Interviewer: The target is 1,4-dihydroxy-6-naphthoate synthase from Eubacteriales, or possibly one domain of it: MYDDLYCKVFVDTDMDYEKLFALLINCIDGKKEAVNYIITEWCDISVQKNKEYNVEQYLLDSTDFLYWKYYLDIEPHNIEESQYIKNIANLLSCLKGCCKGVIIACDFEDEVNGMM

The starting binder is a nanobody: DVQLVESGGGLVNPGGSLRLSCAASGRPISKRATGWFRQAPGKEREFVVAISGDGDIYDAVSLEGRFTISRDNAKNTVYLQINSLRPEDTAVYYCASERIRFSGKRTRLPLFDYWGQGTLVTVSS

Co-folded model of the target and the binder:
């Protein structure tokens, strides 16, 4: 049982913002709610361009996800915790199929990583 | 929910000192990193200094020695001591705190999700 189910998902990809947004909608069966915002029956996703992205730092260490181009802020709604965690793992698996790297940061990240 | 309220800004002479306060509510400041940023007119917000939940300090290289972060866990408050103030230090100063603790590769700043309203520091020229 976790007090906060918010998570960030860092994404390493050569896709531009619009292509990443479209991929997310397909991976999660989502609906565009605003310019950078997707809603589903069980979560909200905000798609962010990472202001910390720096091509020099990325080239020095492409595994440092804090310098990747994009991240997602994800909040649950209308869903039980265990099903939410499973759904997040499924989303990450879909993204990993199309992206160079996908890293989650949240209080329950070990559970998500264990499902993958 | 976490709230951050800055105070202590004002007009100061060059060479003076000022102490800013960031009163936090909704969560103990020892659980996550808290930091200070500033934004001068016409410029992007820039990092000044931060303290992790564990007490580790991260500061901007060019500001070392003039900007000191500290905290008082009993008052749930983080402080920024600014010494030897210069006109280029004029900015709105923001307190910020992380929502998710990032472990491991902390070679860069935490990502801050909670932000205060800011407090204006003006250094006369």
């Amino acid at each position: 049982m976790y007090d906060d189910l918010y998570c960030k998902v860092f994404v390493d990809t050569d896709m531009d913002y619009e292509k990443l947004f479209a991929l997310l909608i397909n991976c999660i069966d989502g609906k565009k709610e605003a310019v950078n915002y997707i809603i589903t029956e069980w979560c909200d996703i905000s798609v962010q361009k990472n202001k910390e992205y720096n091509v020099e730092q990325y080239l020095l260490d492409s595994t440092d996800f804090l310098y990747w181009k994009y991240y997602l802020d994800i909040e649950p709604h209308n869903i039980e915790e265990s099903q939410y965690i499973k759904n997040i793992a499924n989303l990450l698996s879909c993204l990993k199929g199309c992206c160079k790297g996908v890293i989650i940061a949240c209080d329950f990240e070990d559970e998500v990583n264990g499902m993958m | 929910d976490v709230q951050l309220v800055e105070s202590g800004g004002g007009l100061v002479n060059p060479g003076g000192s000022l102490r800013l306060s960031c009163a936090a509510s909704g969560r103990p400041i020892s659980k996550r990193a808290t930091g200070w940023f500033r934004q001068a007119p016409g410029k992007e917000r820039e990092f000044v200094v931060a303290i992790s939940g564990d007490g580790d300090i991260y500061d901007a290289v060019s500001l070392e020695g003039r900007f000191t972060i500290s905290r008082d866990n009993a008052k749930n408050t983080v402080y920024l001591q600014i010494n030897s103030l210069r006109p280029e230090d004029t900015a709105v100063y923001y307190c910020a705190s992380e929502r998710i603790r990032f472990s491991g590769k902390r070679t860069r700043l935490p990502l801050f999700d909670y932000w205060g309203q800011g407090t204006l520091v003006t250094v006369s020229s």

How does it sit?

Designer: Mostly through CDR3, numbering each chain sequentially. All structures and outcomes here are computed, not measured. The binder's Ile100, Phe102 and Leu111 cover a patch that includes target Tyr6, Lys8, Phe10 and Ala105. Salt bridges surround it: Arg99 to target Asp4 and Glu75, Arg108 to target Glu52, Asp113 to target Lys8, and CDR1's Arg32 to target Asp107.

Interviewer: How does R108K with D113G stack up against the start?

Designer: Behind it in predicted binding, so the start stays. Arg108 paired with target Glu52 and lay against Tyr67, while Asp113 paired with target Lys8. Glycine cannot keep that salt bridge, but the variant has no reliable pose, and either edit could be responsible.

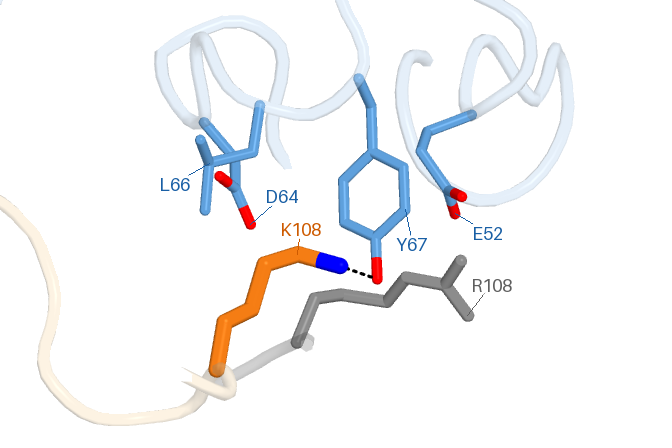
R108K near target Glu52, Asp64, Leu66 and Tyr67, with the old side chain gray, the new one orange and target residues blue. These views use one predicted model apiece and draw its polar contacts as dashes; the discussion ignores those that don't recur across predictions.

Interviewer: Suppose we introduce G53S and I100V. What happens to binding?

Designer: It is predicted to increase, making this the best design so far. Position 53, in CDR2, has no consistent contact with the target either way. The smaller Val100 still rests on target Tyr6, Lys8 and Ala105 but misses Cys106. Those contacts don't explain the gain.

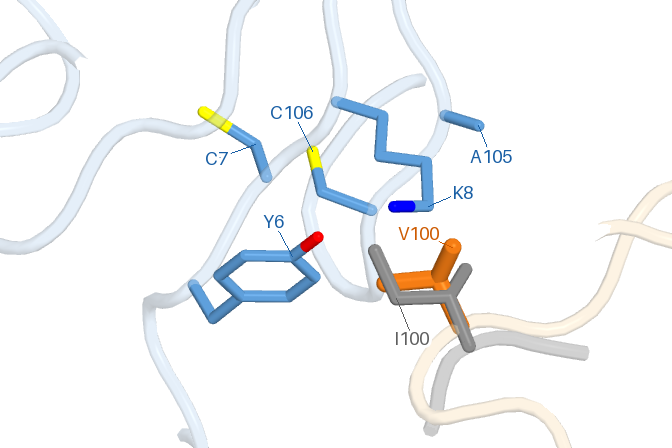
I100V beside target Tyr6, Lys8, Ala105 and Cys106.

Interviewer: Does L109M with Y114N outperform that design?

Designer: No, it is predicted to underperform badly and is dropped. The binder's Leu109 had no regular contact, and Tyr114 only grazed target Asp4. The variant's placement is uncertain, so the contacts offer little explanation.

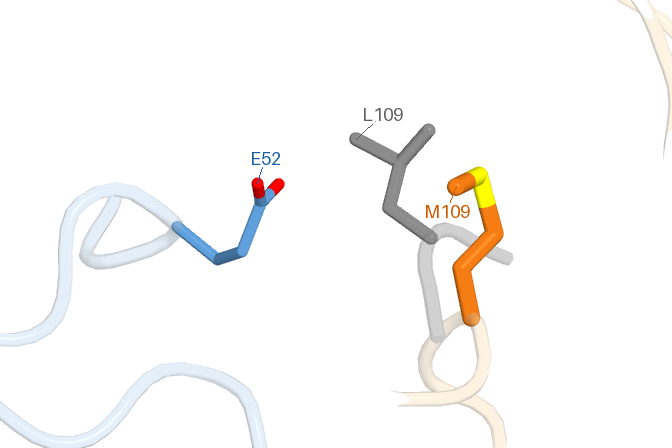
L109M near target Glu52, with the variant laid onto the earlier design's pose.

Interviewer: Would the nanobody bind better or worse after P110I?

Designer: Better, by prediction, and the edit stays. Pro110 made no lasting contact. Ile110 nestles against target Phe10, Asn50 and Tyr71, and its backbone hydrogen-bonds to target Glu52. The pose shifts: binder residue 109 also gains a backbone bond to Glu52, and Leu111 moves from target Phe10 to Leu66. Isoleucine offers a branched hydrophobic side chain and the backbone NH that proline lacks, and both plausibly help.

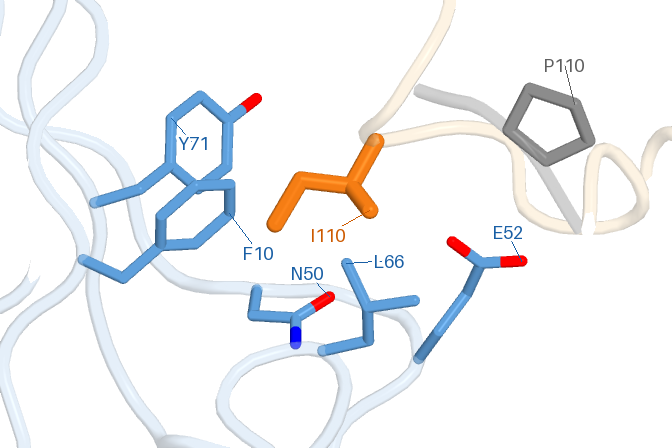
P110I among target Phe10, Asn50, Glu52, Leu66 and Tyr71, with the old binder laid onto the new pose.

Interviewer: Characterise the outcome of R99A with R108K.

Designer: Severely impaired binding is predicted, so neither is kept. Ala99 still touches target Tyr6 but loses the salt bridges to Asp4 and Glu75. Lys108 pairs with target Glu52, giving up arginine's packing on Leu66 and its hydrogen bond to Tyr67. Both losses could matter.

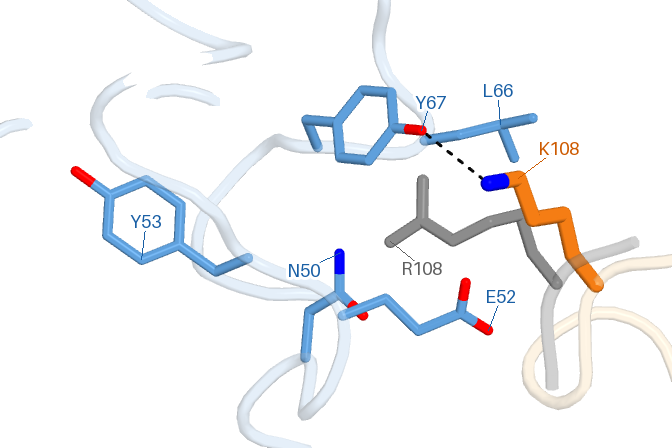
R108K near target Glu52, Leu66 and Tyr67.

Interviewer: Should R99H with R108Y bind worse than the best design so far, or hold its own?

Designer: Far worse, the prediction says, and both arginines stay. No dependable pose emerges. Histidine is shorter and mostly neutral, and tyrosine is uncharged, so they probably suit these acidic surroundings poorly.

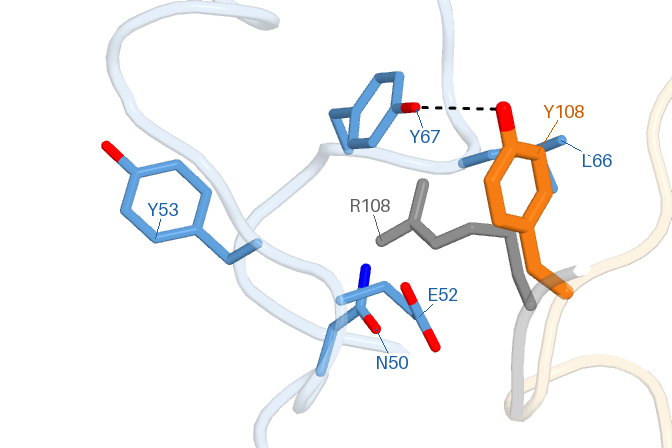
R108Y near target Glu52, Leu66 and Tyr67.

Interviewer: How does R101P with L109E compare?

Designer: It comes out ahead in the prediction and becomes the best design so far. Arg101 had no stable contact, whereas Pro101 sits against target Cys106 and may stiffen the loop. The binder's Glu109 keeps the backbone bond to target Glu52, despite bringing like charges together, and Ile110 now leans on Glu52 too. This variant cannot divide the credit.

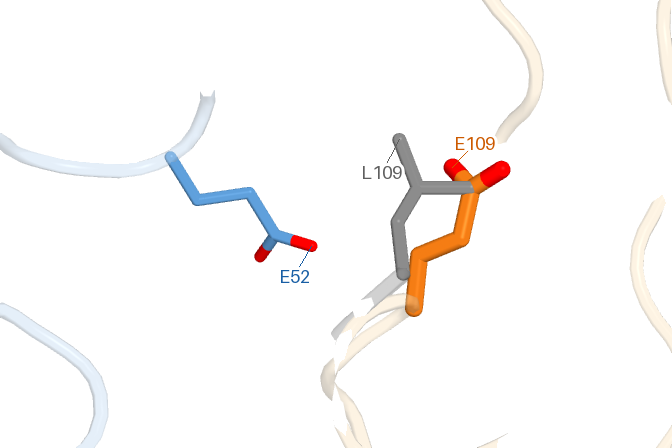
L109E beside target Glu52.

Interviewer: What happens to binding with R99V alone?

Designer: It is predicted to fall sharply, so Arg99 remains. Valine keeps the contact with target Tyr6 but cannot pair with Asp4 or Glu75, and the binder's Phe102 comes away from target Phe10 and Ala105. This isolates position 99 and suggests that its long, positive side chain anchors the loop.

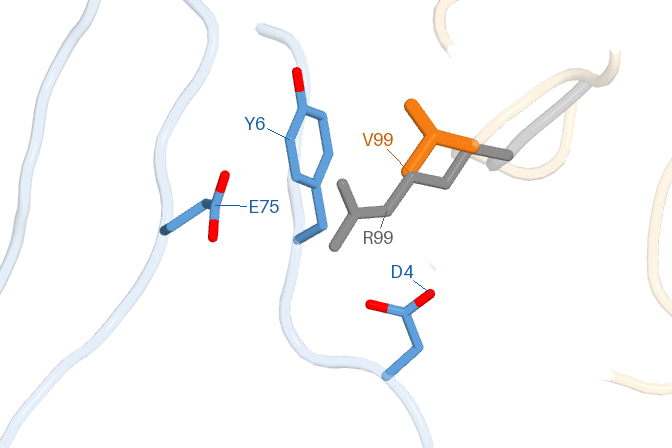
R99V beside target Asp4, Tyr6 and Glu75.

Interviewer: Is it fair to say R99F with P101Y outperforms the best design so far?

Designer: No, its predicted binding is much weaker, and it is set aside. Aromatic rings replace both the arginine that bridged target Asp4 and Glu75 and the proline on target Cys106. The pose is unresolved, though losing the charge at 99 may be explanation enough.

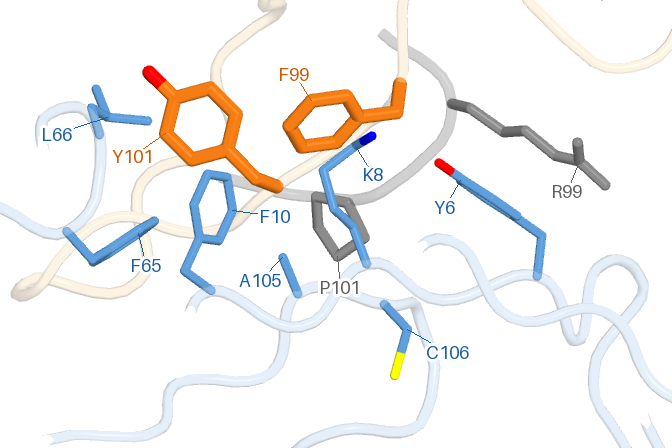
R99F and P101Y, with target residues including Tyr6, Lys8, Ala105 and Cys106.

Interviewer: Better or worse after R32I and Y114D?

Designer: Much worse, as modelled, with no trustworthy pose, so neither carries forward. Isoleucine cannot replace Arg32's salt bridge to target Asp107, and Asp114 puts a negative charge where tyrosine brushed target Asp4. Either could hurt.

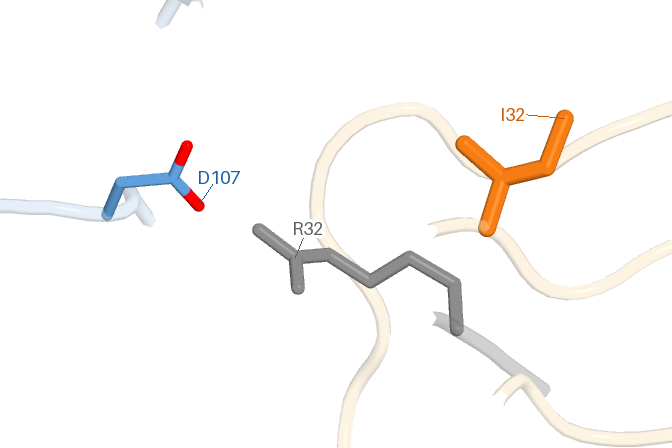
R32I near target Asp107.

Interviewer: How would you describe the effect of K31H with E109Y?

Designer: Greatly reduced binding is expected, and the pair is discarded. Lys31 lightly touched target Asp3 and Asp107, while His31 makes no persistent contact. Tyr109 lies on target Lys51 and Glu52 but loses the backbone bond to Glu52, and Pro101 leaves target Cys106. The added ring apparently fails to make up for these losses.

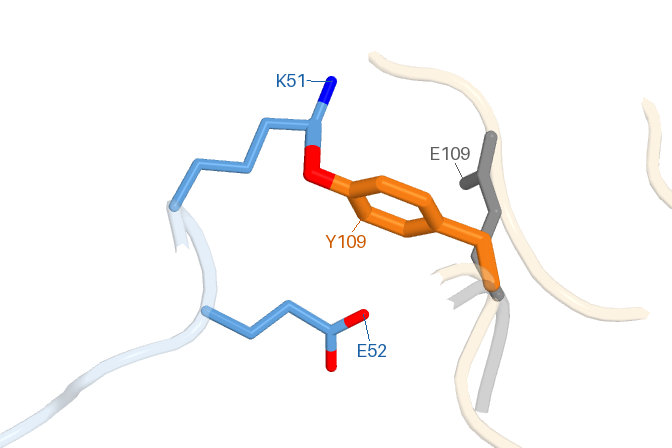
E109Y beside target Lys51 and Glu52.

Interviewer: Would Y114H bind worse than the best design so far, or at least as well?

Designer: Worse, according to the prediction, so tyrosine stays. Its faint contact with target Asp4 disappears, as does Pro101's with target Cys106. Every variant replacing Tyr114 has fallen behind, so it may support the loop's shape.

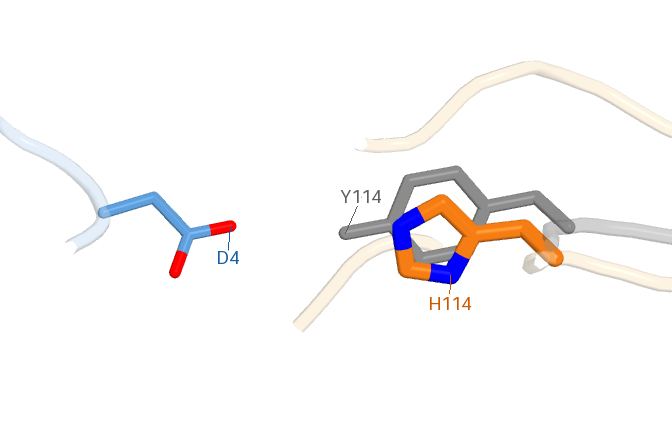
Y114H near target Asp4.

Interviewer: How does R32K stack up?

Designer: Ahead in predicted binding, so it is now the best design so far. Lysine keeps the salt bridge to target Asp107, while the binder's Arg108 loses some packing against target Glu52. The contacts don't show why lysine is preferred.

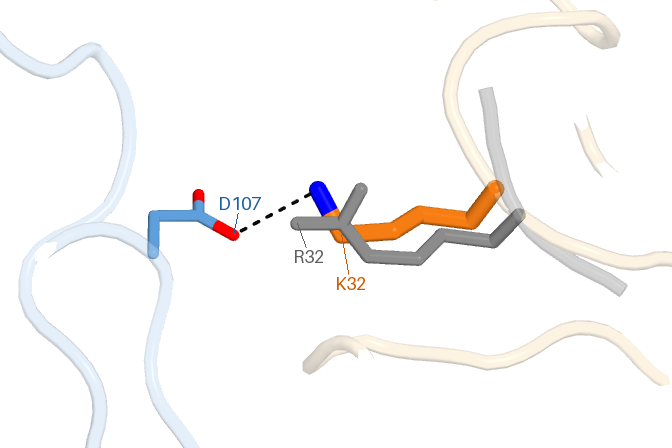
R32K beside target Asp107.

Interviewer: What happens if we introduce P101R?

Designer: Predicted binding decreases, and proline is retained. It rested on target Cys106 and Asp107, whereas arginine makes a backbone hydrogen bond to Asp107. Val100 also loses target Lys8, and Phe102 loses target Phe10. Proline may be holding its neighbours in place.

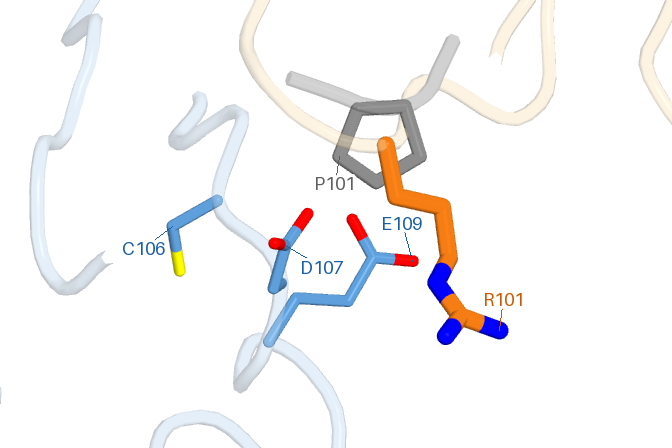
P101R near target Cys106, Asp107 and Glu109.

Interviewer: Does F102G with D113S outperform the best design so far?

Designer: No, it is expected to bind less well and isn't kept. Glycine gives up Phe102's packing on target Lys8, Phe10, Phe65 and Ala105. Ser113 just skims target Tyr6. It removes a negative charge near target Asp73, but also the salt bridge to Lys8. The two effects can't be separated.

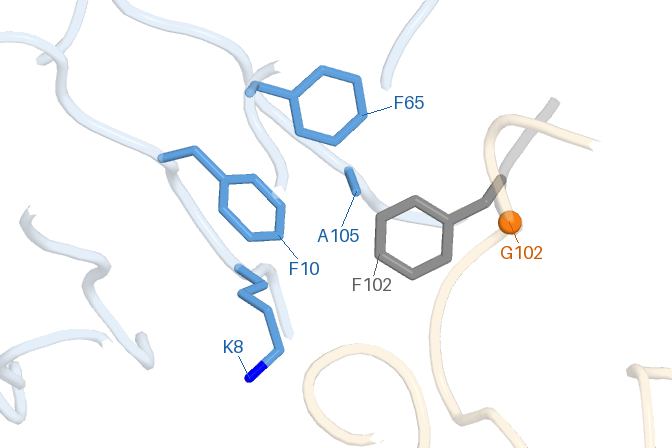
F102G beside target Lys8, Phe10, Phe65 and Ala105.

Interviewer: And after R108I, better or worse?

Designer: Worse in the prediction, so arginine stays. It bridged target Glu52 and Asp64 while lying along Leu66 and Tyr67. Isoleucine only packs against Glu52 and Leu66, and Ile110 loses its backbone bond to Glu52. The binder's Arg106 picks up target Asp64 and Leu66, apparently without fully compensating.

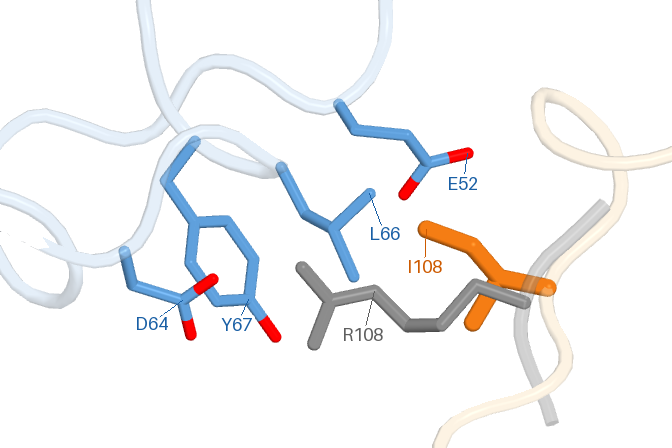
R108I beside target Glu52, Asp64, Leu66 and Tyr67.

Interviewer: Which design is best overall?

Designer: The one carrying R32K, G53S, I100V, R101P, L109E and P110I: DVQLVESGGGLVNPGGSLRLSCAASGRPISKKATGWFRQAPGKEREFVVAISSDGDIYDAVSLEGRFTISRDNAKNTVYLQINSLRPEDTAVYYCASERVPFSGKRTREILFDYWGQGTLVTVSS

It is predicted to bind far better than the start, with a confidently modelled interface. In that model, the binder's Lys31 also pairs with target Asp3, and its Glu109 with target Lys51.

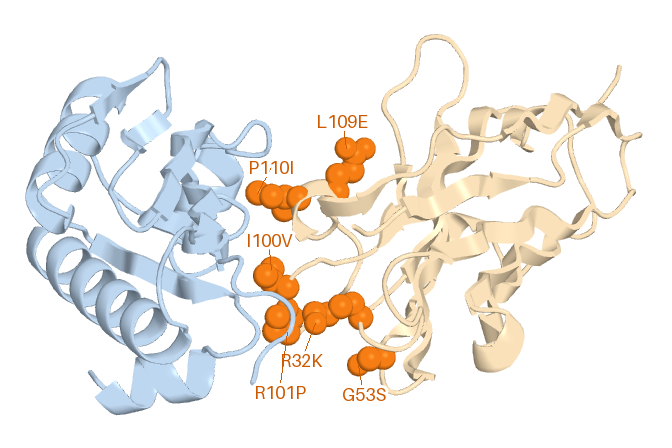
The whole final complex, with the target pale blue, the binder pale orange and side chains that differ from the start as orange spheres.

Interviewer: So what does this target want from a binder?

Designer: The predictions favor hydrophobic packing ringed by mostly positive charges. The clearest need is Arg99, bridging target Asp4 and Glu75. Arg108 suits the target's Glu52, Asp64, Leu66 and Tyr67 by combining charge with packing, and lysine at 32 suits target Asp107.

For packing, they favor Ile110 against target Phe10 and Tyr71, its backbone bonded to Glu52, and Pro101 against target Cys106. Val100 and Phe102 cover the patch around target Lys8, which Asp113 pairs with, although none of these binder residues is tested alone, and neither are Lys31, Ser53 or Glu109.

They argue against trading the interface's positive charges for neutral side chains, even ones that still pack, and against replacing Tyr114, however little of the target it touches.